# Mutating a nanobody against a halobacterial output domain

The target is a halobacterial output domain-containing protein from Halomicroarcula, possibly a single domain of it.

Target sequence: MRHANTLEFAPETTPTVSERVIHTIADRDGISPLDISPPLFDAVDPDALDRLCGDSDVTVAFEFAGYRVTVRDGSRVELTPLDAAGD

Starting nanobody, numbered sequentially along the chain: QVQLQESGGGSVQAGGSLKLSCAASGRTFDIYDMGWFRQAPGQDREFVATITASGLEIYADSVKGRFTISRDNAKNTGYLQMNSLKPEDTAVYYCAADKEDPFGNADEYEYWGQGTQVTVSS

Backbone model:
């Protein structure tokens, strides 16, 4: 089978942690990634987040887009709604 | 110049909780990253957690899920909530601060507190 249908524009890469955070929230909220506000870089430096999460010895957490975002094991994104804790 | 003072250390049984504070003076705290490190006798200083000026929290794997770092910039104070404490957590805990991206590297922190002892008995 072939990677051929994606060879022209899709290099062999895993999604960055920043991409995973954005898509996880977009999927959960049922919106386009472009509709997430404020932008991720207002909450965290995305390049720093990606570098930190390349080291699987750390867990990273921050608040973004109505969630407490936790990244574990270098790639696993967990979301906890901030307003759910407000009860 | 920034001066840091830890408080809240003490003795607790395994499974217990403590909350450490790190009071900063001399400059506004809100532009600094603040970290916690610990050192047990005869061992190298170990990274515990950092909270950046923008609020990013970074935890060493050994404390994930048990410790929570936070800051209150209005009070120029950082905190480390330590839950589910284990005897292995026994150490002197140091607060540190720097304006650059210090993450978990102790060599990049410019300002350090005097340390507060945490002792966890089995």
């Amino acid at each position: 089978m072939r990677h051929a249908n994606t060879l022209e524009f899709a290099p062999e890469t895993t999604p960055t942690v920043s991409e995973r955070v954005i898509h996880t929230i977009a999927d959960r909220d049922g919106i386009s990634p472009l509709d997430i506000s404020p932008p991720l870089f207002d909450a965290v430096d995305p390049d720093a987040l990606d570098r930190l999460c390349g080291d699987s010895d750390v867990t990273v957490a921050f608040e973004f887009a109505g969630y407490r975002v936790t990244v574990r094991d270098g790639s696993r994104v967990e979301l906890t709604p901030l307003d759910a804790a407000g009860d | 110049q920034v001066q840091l003072q830890e408080s809240g250390g003490g003795s607790v049984q395994a499974g217990g909780s403590l909350k450490l504070s790190c009071a900063a003076s001399g400059r506004t705290f809100d532009i600094y990253d603040m970290g916690w490190f610990r050192q047990a006798p005869g061992q190298d200083r170990e990274f515990v957690a950092t909270i950046t000026a923008s609020g990013l929290e970074i935890y060493a794997d050994s404390v994930k899920g048990r410790f929570t770092i936070s800051r209150d910039n209005a009070k120029n104070t950082g905190y480390l909530q330590m839950n589910s404490l284990k005897p292995e957590d026994t150490a002197v805990y140091y607060c540190a601060a720097d304006k650059e991206d210090p993450f978990g590297n102790a060599d990049e922190y410019e300002y350090w507190g005097q340390g507060t002892q945490v002792t966890v008995s089995s």

All structures and binding changes here are computed predictions, not laboratory measurements.

## 1. L56F

Problem: In the nanobody's CDR2, L56 rests against target V44, V60 and F62. How does the larger, aromatic L56F compare with the starting design, our reference?

Solution: The mutant is predicted to bind worse. It has no reliable pose, so its contacts are unknown, but a rigid ring may be too bulky for this hydrophobic patch.

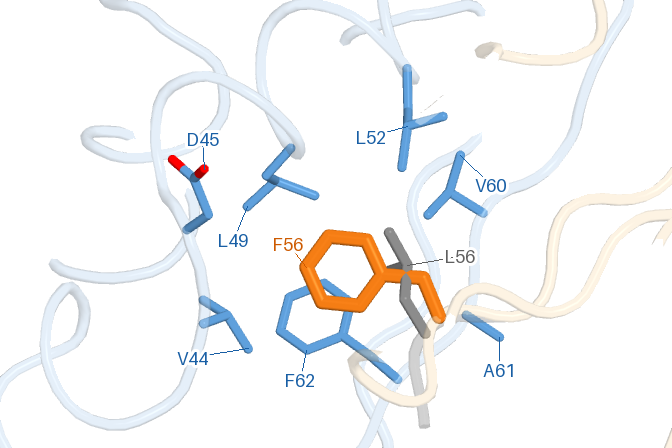
L56F near target V44, V60 and F62, with the old side chain gray, the new one orange and target residues blue. Dashes in these pictures mark polar contacts in a single prediction; the discussion ignores those that don't recur across predictions.

## 2. L56R and Y59K

Problem: Nanobody L56 touches the hydrophobic patch, while Y59, also in CDR2, makes a backbone hydrogen bond with target T59. What happens when both become positively charged?

Solution: The modelled interaction gets weaker, and the binding mode is uncertain. Burying arginine among nonpolar groups is probably costly, though Y59K could also contribute.

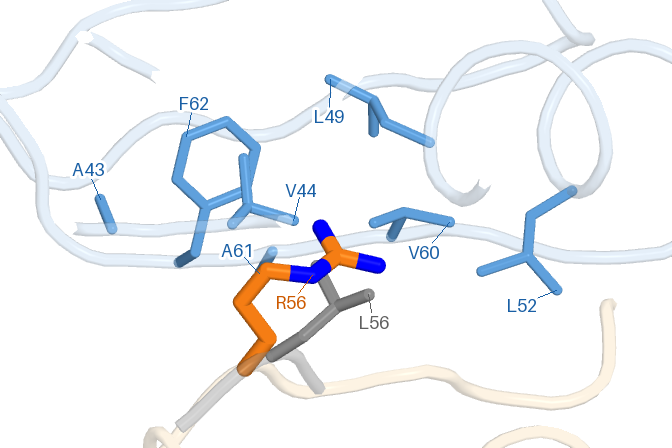
L56R laid onto the reference pose, near target V44, V60 and F62.

## 3. L56V and E57D

Problem: Next to L56, nanobody E57 lies against target A61, hydrogen-bonds to it backbone to backbone, and forms a salt bridge with target R68. What if both side chains lose a carbon?

Solution: This mutant ranks lower, without a dependable pose. Aspartate keeps the charge but may struggle to reach target R68. The pairing leaves each mutation's effect unresolved.

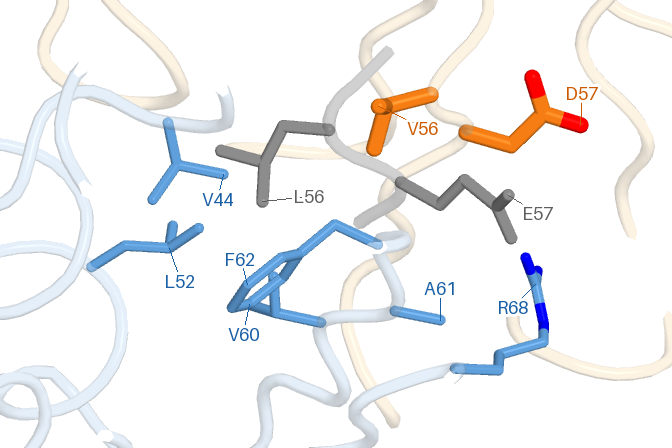
L56V and E57D with target V44, V60, A61, F62 and R68.

## 4. G55K and D101E

Problem: Nanobody G55 in CDR2 only grazes target A61, and D101 in CDR3 has no consistent partner. What do longer, charged side chains do here?

Solution: The pair is predicted to be beneficial and becomes the reference. K55 just brushes target A61 and F62. E101 forms a salt bridge with target R51, although it also approaches the negative target D45. Glutamate's extra reach may explain the gain, but neither mutation is tested alone.

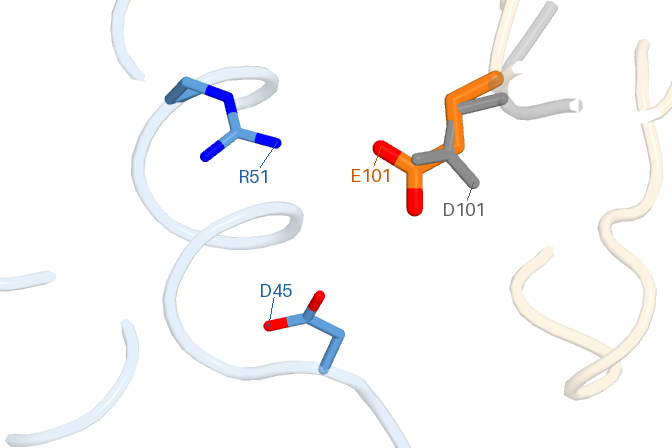
D101E with target D45 and R51.

## 5. L56G and E57D

Problem: Nanobody L56 covers target V44, V60 and F62, and E57 pairs with target R68. What follows from removing the first side chain and shortening the second?

Solution: Predicted binding is far worse, and no clear pose emerges. Glycine offers the patch no side chain and may loosen CDR2, compounding any strain on the salt bridge.

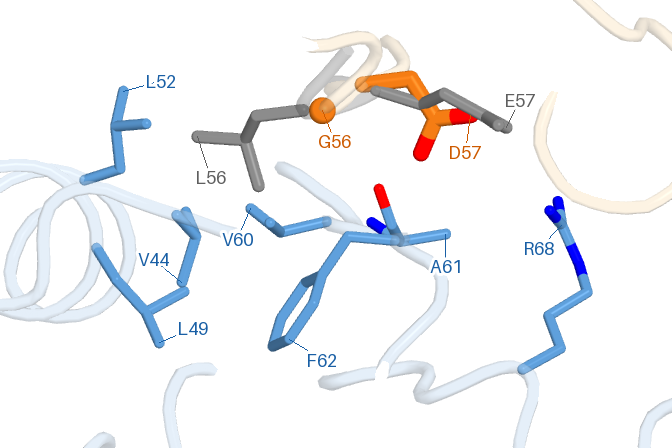
L56G and E57D laid onto the reference pose, near target V44, V60, F62 and R68.

## 6. E57T and E101A

Problem: Nanobody E57 and E101 form salt bridges with target R68 and R51, respectively. How do small, uncharged replacements fare?

Solution: They are predicted to be strongly deleterious. The complex is poorly defined, but neither threonine nor alanine can form a salt bridge, so lost charge pairing is a plausible cause.

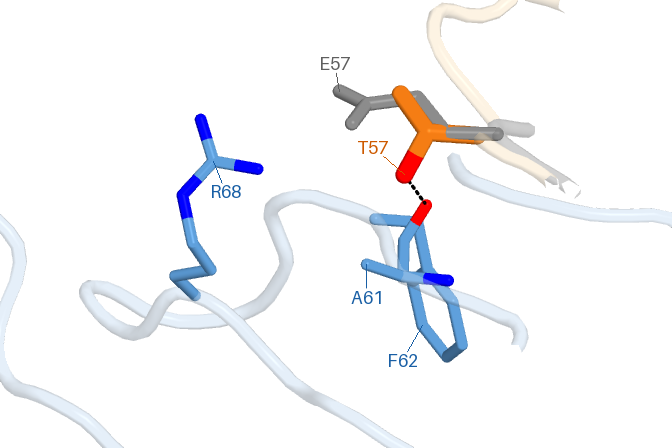
E57T with target A61, F62 and R68.

## 7. I58Y

Problem: In the reference, CDR2 residue I58 sits against target L52 and V58. What does tyrosine do in its place?

Solution: The mutant ranks lower and cannot be placed with confidence. A broad ring with a polar hydroxyl may fit these aliphatic neighbours less well than isoleucine.

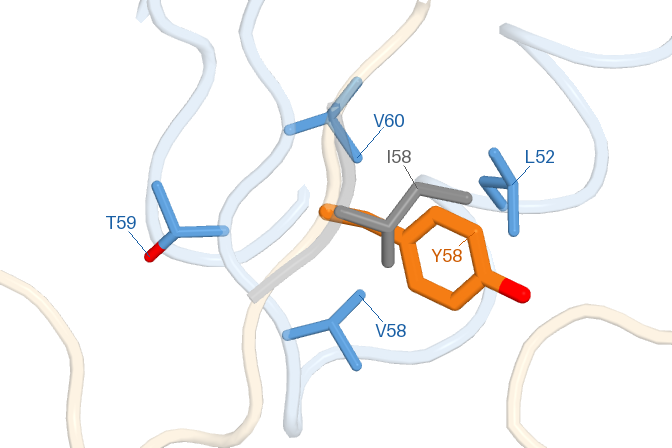
I58Y with target L52, V58 and V60.

## 8. I58Y and F103Y

Problem: Nanobody I58 and CDR3 residue F103 both touch target L52. What if both become tyrosine?

Solution: The modelled interaction gets weaker, with no trustworthy pose. I58Y is unfavourable by itself and could account for this, so we learn little about F103Y.

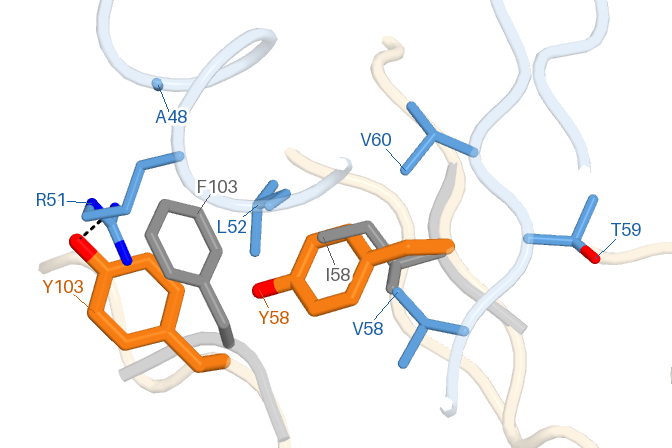
I58Y and F103Y with target A48, L52 and V58.

## 9. E57S and I58V

Problem: Nanobody E57 engages target A61 and R68, while I58 meets target L52 and V58. What is the effect of shrinking both?

Solution: The mutant is predicted to bind much worse, and its orientation is unresolved. Serine gives up the charge and valine some hydrophobic surface; either loss could matter.

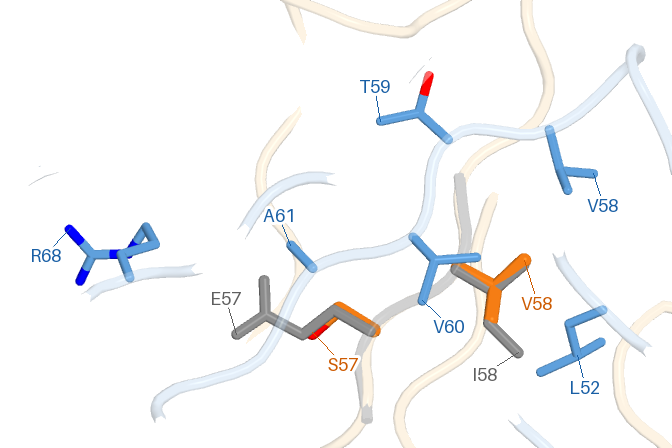
E57S and I58V with target L52, V58, A61 and R68.

## 10. L56D and Y59E

Problem: Nanobody L56 faces the hydrophobic patch, and Y59 bonds to the backbone of target T59. How does the interface respond to acids at both positions?

Solution: The mutant ranks far lower, with no convincing pose. Aspartate would have to shed water to sit among nonpolar groups, and the acidic target may also repel the added charges.

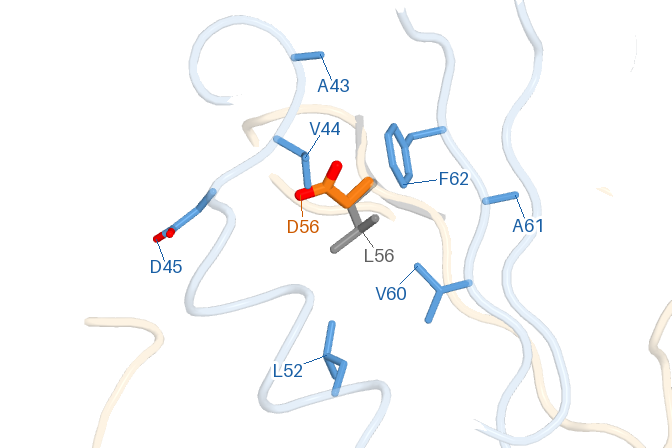
L56D laid onto the reference pose, near target V44, D45, V60 and F62.

## 11. Y59V

Problem: Nanobody Y59 holds target T59 through a backbone hydrogen bond. Does swapping its side chain for valine matter?

Solution: The mutation is predicted to be deleterious. Yet the bond survives, and nanobody framework residue D61 gains contact with target V58. These contacts do not explain the decline.

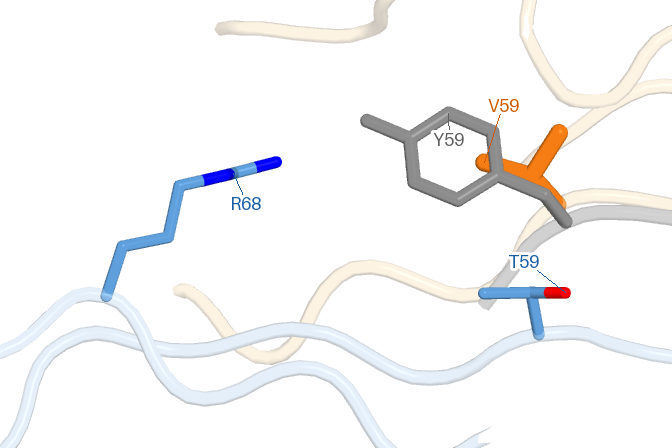
Y59V with target T59 and R68.

## 12. E57D and E101N

Problem: Nanobody E57 pairs with target R68, and E101 lies near target R51 and D45. What happens when both are shortened and the second loses its charge?

Solution: The modelled interaction gets much weaker, leaving the pose in doubt. Asparagine would ease repulsion from target D45, but the two mutations together may compromise both salt bridges.

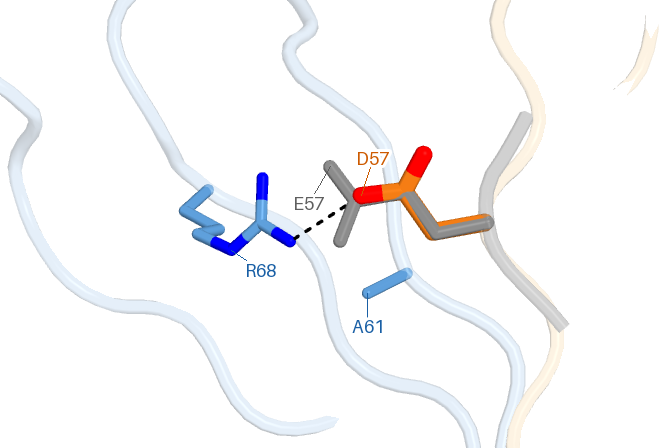
E57D with target A61 and R68.

## 13. E57H and Y59L

Problem: Nanobody E57 and Y59 pair with the target strand's backbone at A61 and T59, and E57 also reaches target R68. How do histidine and leucine compare?

Solution: This combination ranks far lower and yields no reliable arrangement. Both can make backbone bonds, but histidine lacks a negative charge for target R68. Leucine's share of the loss is unknown.

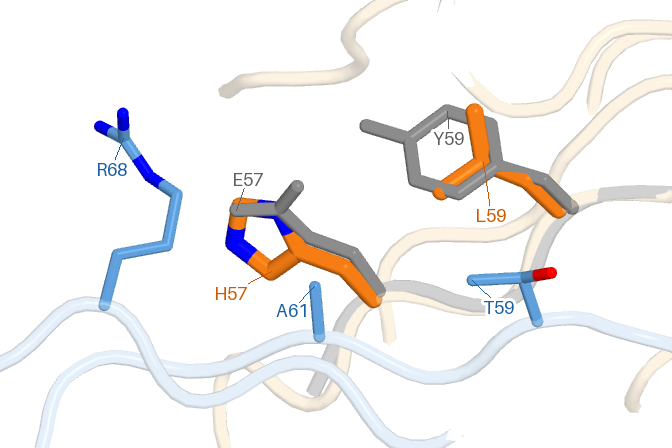
E57H and Y59L with target T59, A61 and R68.

## 14. L56V

Problem: Nanobody L56 contacts target V44, V60 and F62. What does valine do as the only change to the reference?

Solution: The mutant is predicted to bind better, and L56V is carried forward. Nanobody V56 keeps target V44 and F62 but drops V60, so added contact is not the explanation. Valine's preference for extended backbones may suit pairing with the target strand. The result also points to E57D as the problem in mutant 3, although that mutant lacked G55K and D101E.

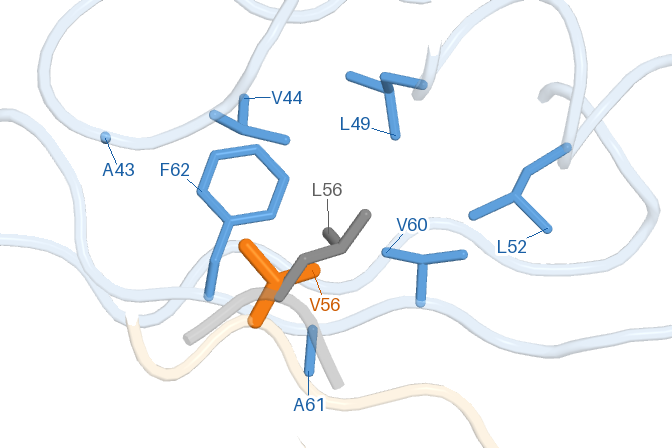
L56V with target V44, V60 and F62.

## 15. E57R and F103V

Problem: Nanobody E57 pairs with target R68, and F103 now lies against target A48 and L52. What comes of reversing the charge and trimming the ring to valine?

Solution: The pair is predicted to be strongly deleterious. R57 keeps the backbone bond to target A61, but loses the packing there and the salt bridge. V103 touches only target L52. In the nanobody framework, F47 and D61 pick up target V58, while K64 loses its salt bridge to target D73. The lost charge pairs and reduced packing probably outweigh the additions.

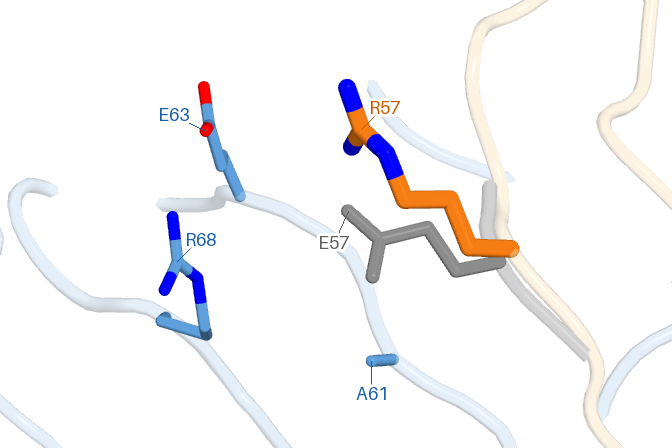
E57R with target A61, E63 and R68.

## 16. V56I and E57F

Problem: Nanobody V56 touches target V44 and F62, beside the salt bridge from E57 to target R68. How do larger hydrophobic residues perform?

Solution: Predicted binding is far worse. I56 retains only target V44. F57 keeps the backbone bond to target A61 and leans on target R68, with no salt bridge. Nanobody F47 and D61 gain contact with target V58, and D61 hydrogen-bonds to target T59. These additions apparently cannot replace the charge pair and the lost packing.

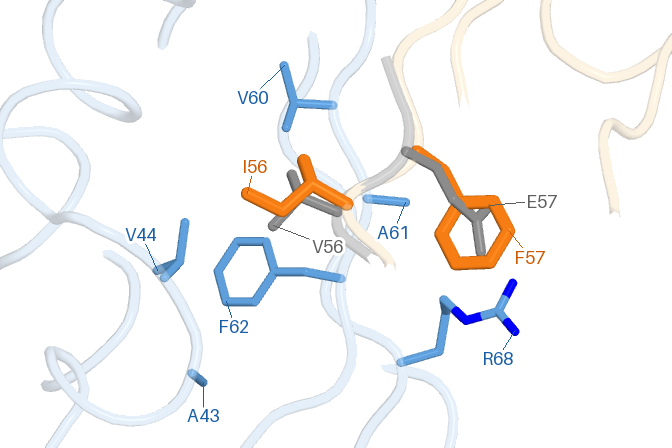
V56I and E57F with target V44, A61, F62 and R68.

## 17. F103Y and G104I

Problem: In CDR3, F103 rests on the target's helical A48 and L52, while G104 makes no lasting contact. What do an added hydroxyl and a branched side chain bring?

Solution: The modelled interaction gets much stronger, making this mutant the reference. Y103 preserves both contacts, and I104 adds its own to target L52. Fuller burial of that leucine is a likely reason, and replacing glycine may stiffen the loop, but the two mutations cannot be credited separately.

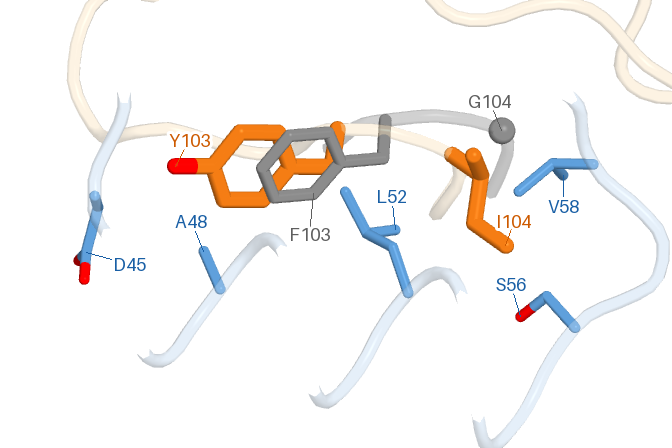
F103Y and G104I with target A48, L52 and V58.

## 18. Y59R

Problem: Nanobody Y59 still bonds to the backbone of target T59. What difference does arginine make?

Solution: The mutation is predicted to be neutral, so the reference keeps tyrosine. R59 maintains the bond but approaches the positive target R72. Meanwhile, nanobody D61 gains hydrogen bonds to target V58 and T59. The repulsion and the new bonds may roughly cancel.

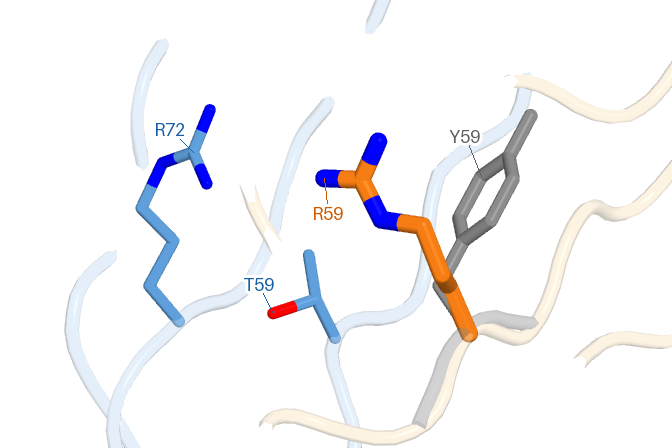
Y59R with target T59 and R72.

## What the predictions favour

The best design is mutant 17, carrying G55K, L56V, D101E, F103Y and G104I. It ranks far above the start, with a confidently modelled interface.

Final sequence: QVQLQESGGGSVQAGGSLKLSCAASGRTFDIYDMGWFRQAPGQDREFVATITASKVEIYADSVKGRFTISRDNAKNTGYLQMNSLKPEDTAVYYCAADKEEPYINADEYEYWGQGTQVTVSS

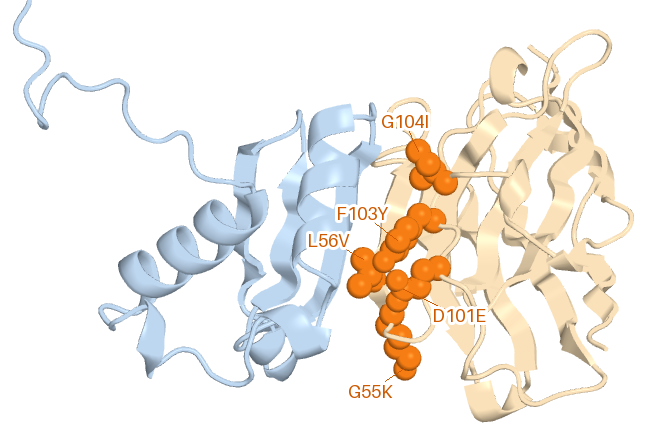
The final complex, with the target pale blue, the nanobody pale orange and side chains that differ from the start as orange spheres.

The predictions favour a CDR2 paired with the target's strand, through backbone bonds from nanobody E57 and Y59 to target A61 and T59. The framework extends this grip, with D61 bonding to the backbone of target D57 despite their like charges, and K64 forming a salt bridge with target D73. Position 59 tolerates arginine in place of tyrosine, while valine does worse.

Compact aliphatic side chains suit the neighbouring hydrophobic surfaces: nanobody V56 against target V44 and F62, and I58 against target L52, V58 and V60. In CDR3, the favoured pair is Y103 and I104, covering target A48 and L52. K55 and E101 help as a pair, though the final model shows E101 near target D45 without its salt bridge to R51.

Above all, the predictions favour keeping nanobody E57 opposite target R68. Every mutant that replaces it ranks lower, even with aspartate, although each also carries a second mutation. They likewise argue against phenylalanine at nanobody position 56 and tyrosine at 58 and, on the evidence of double mutants, against glycine or a charge at 56.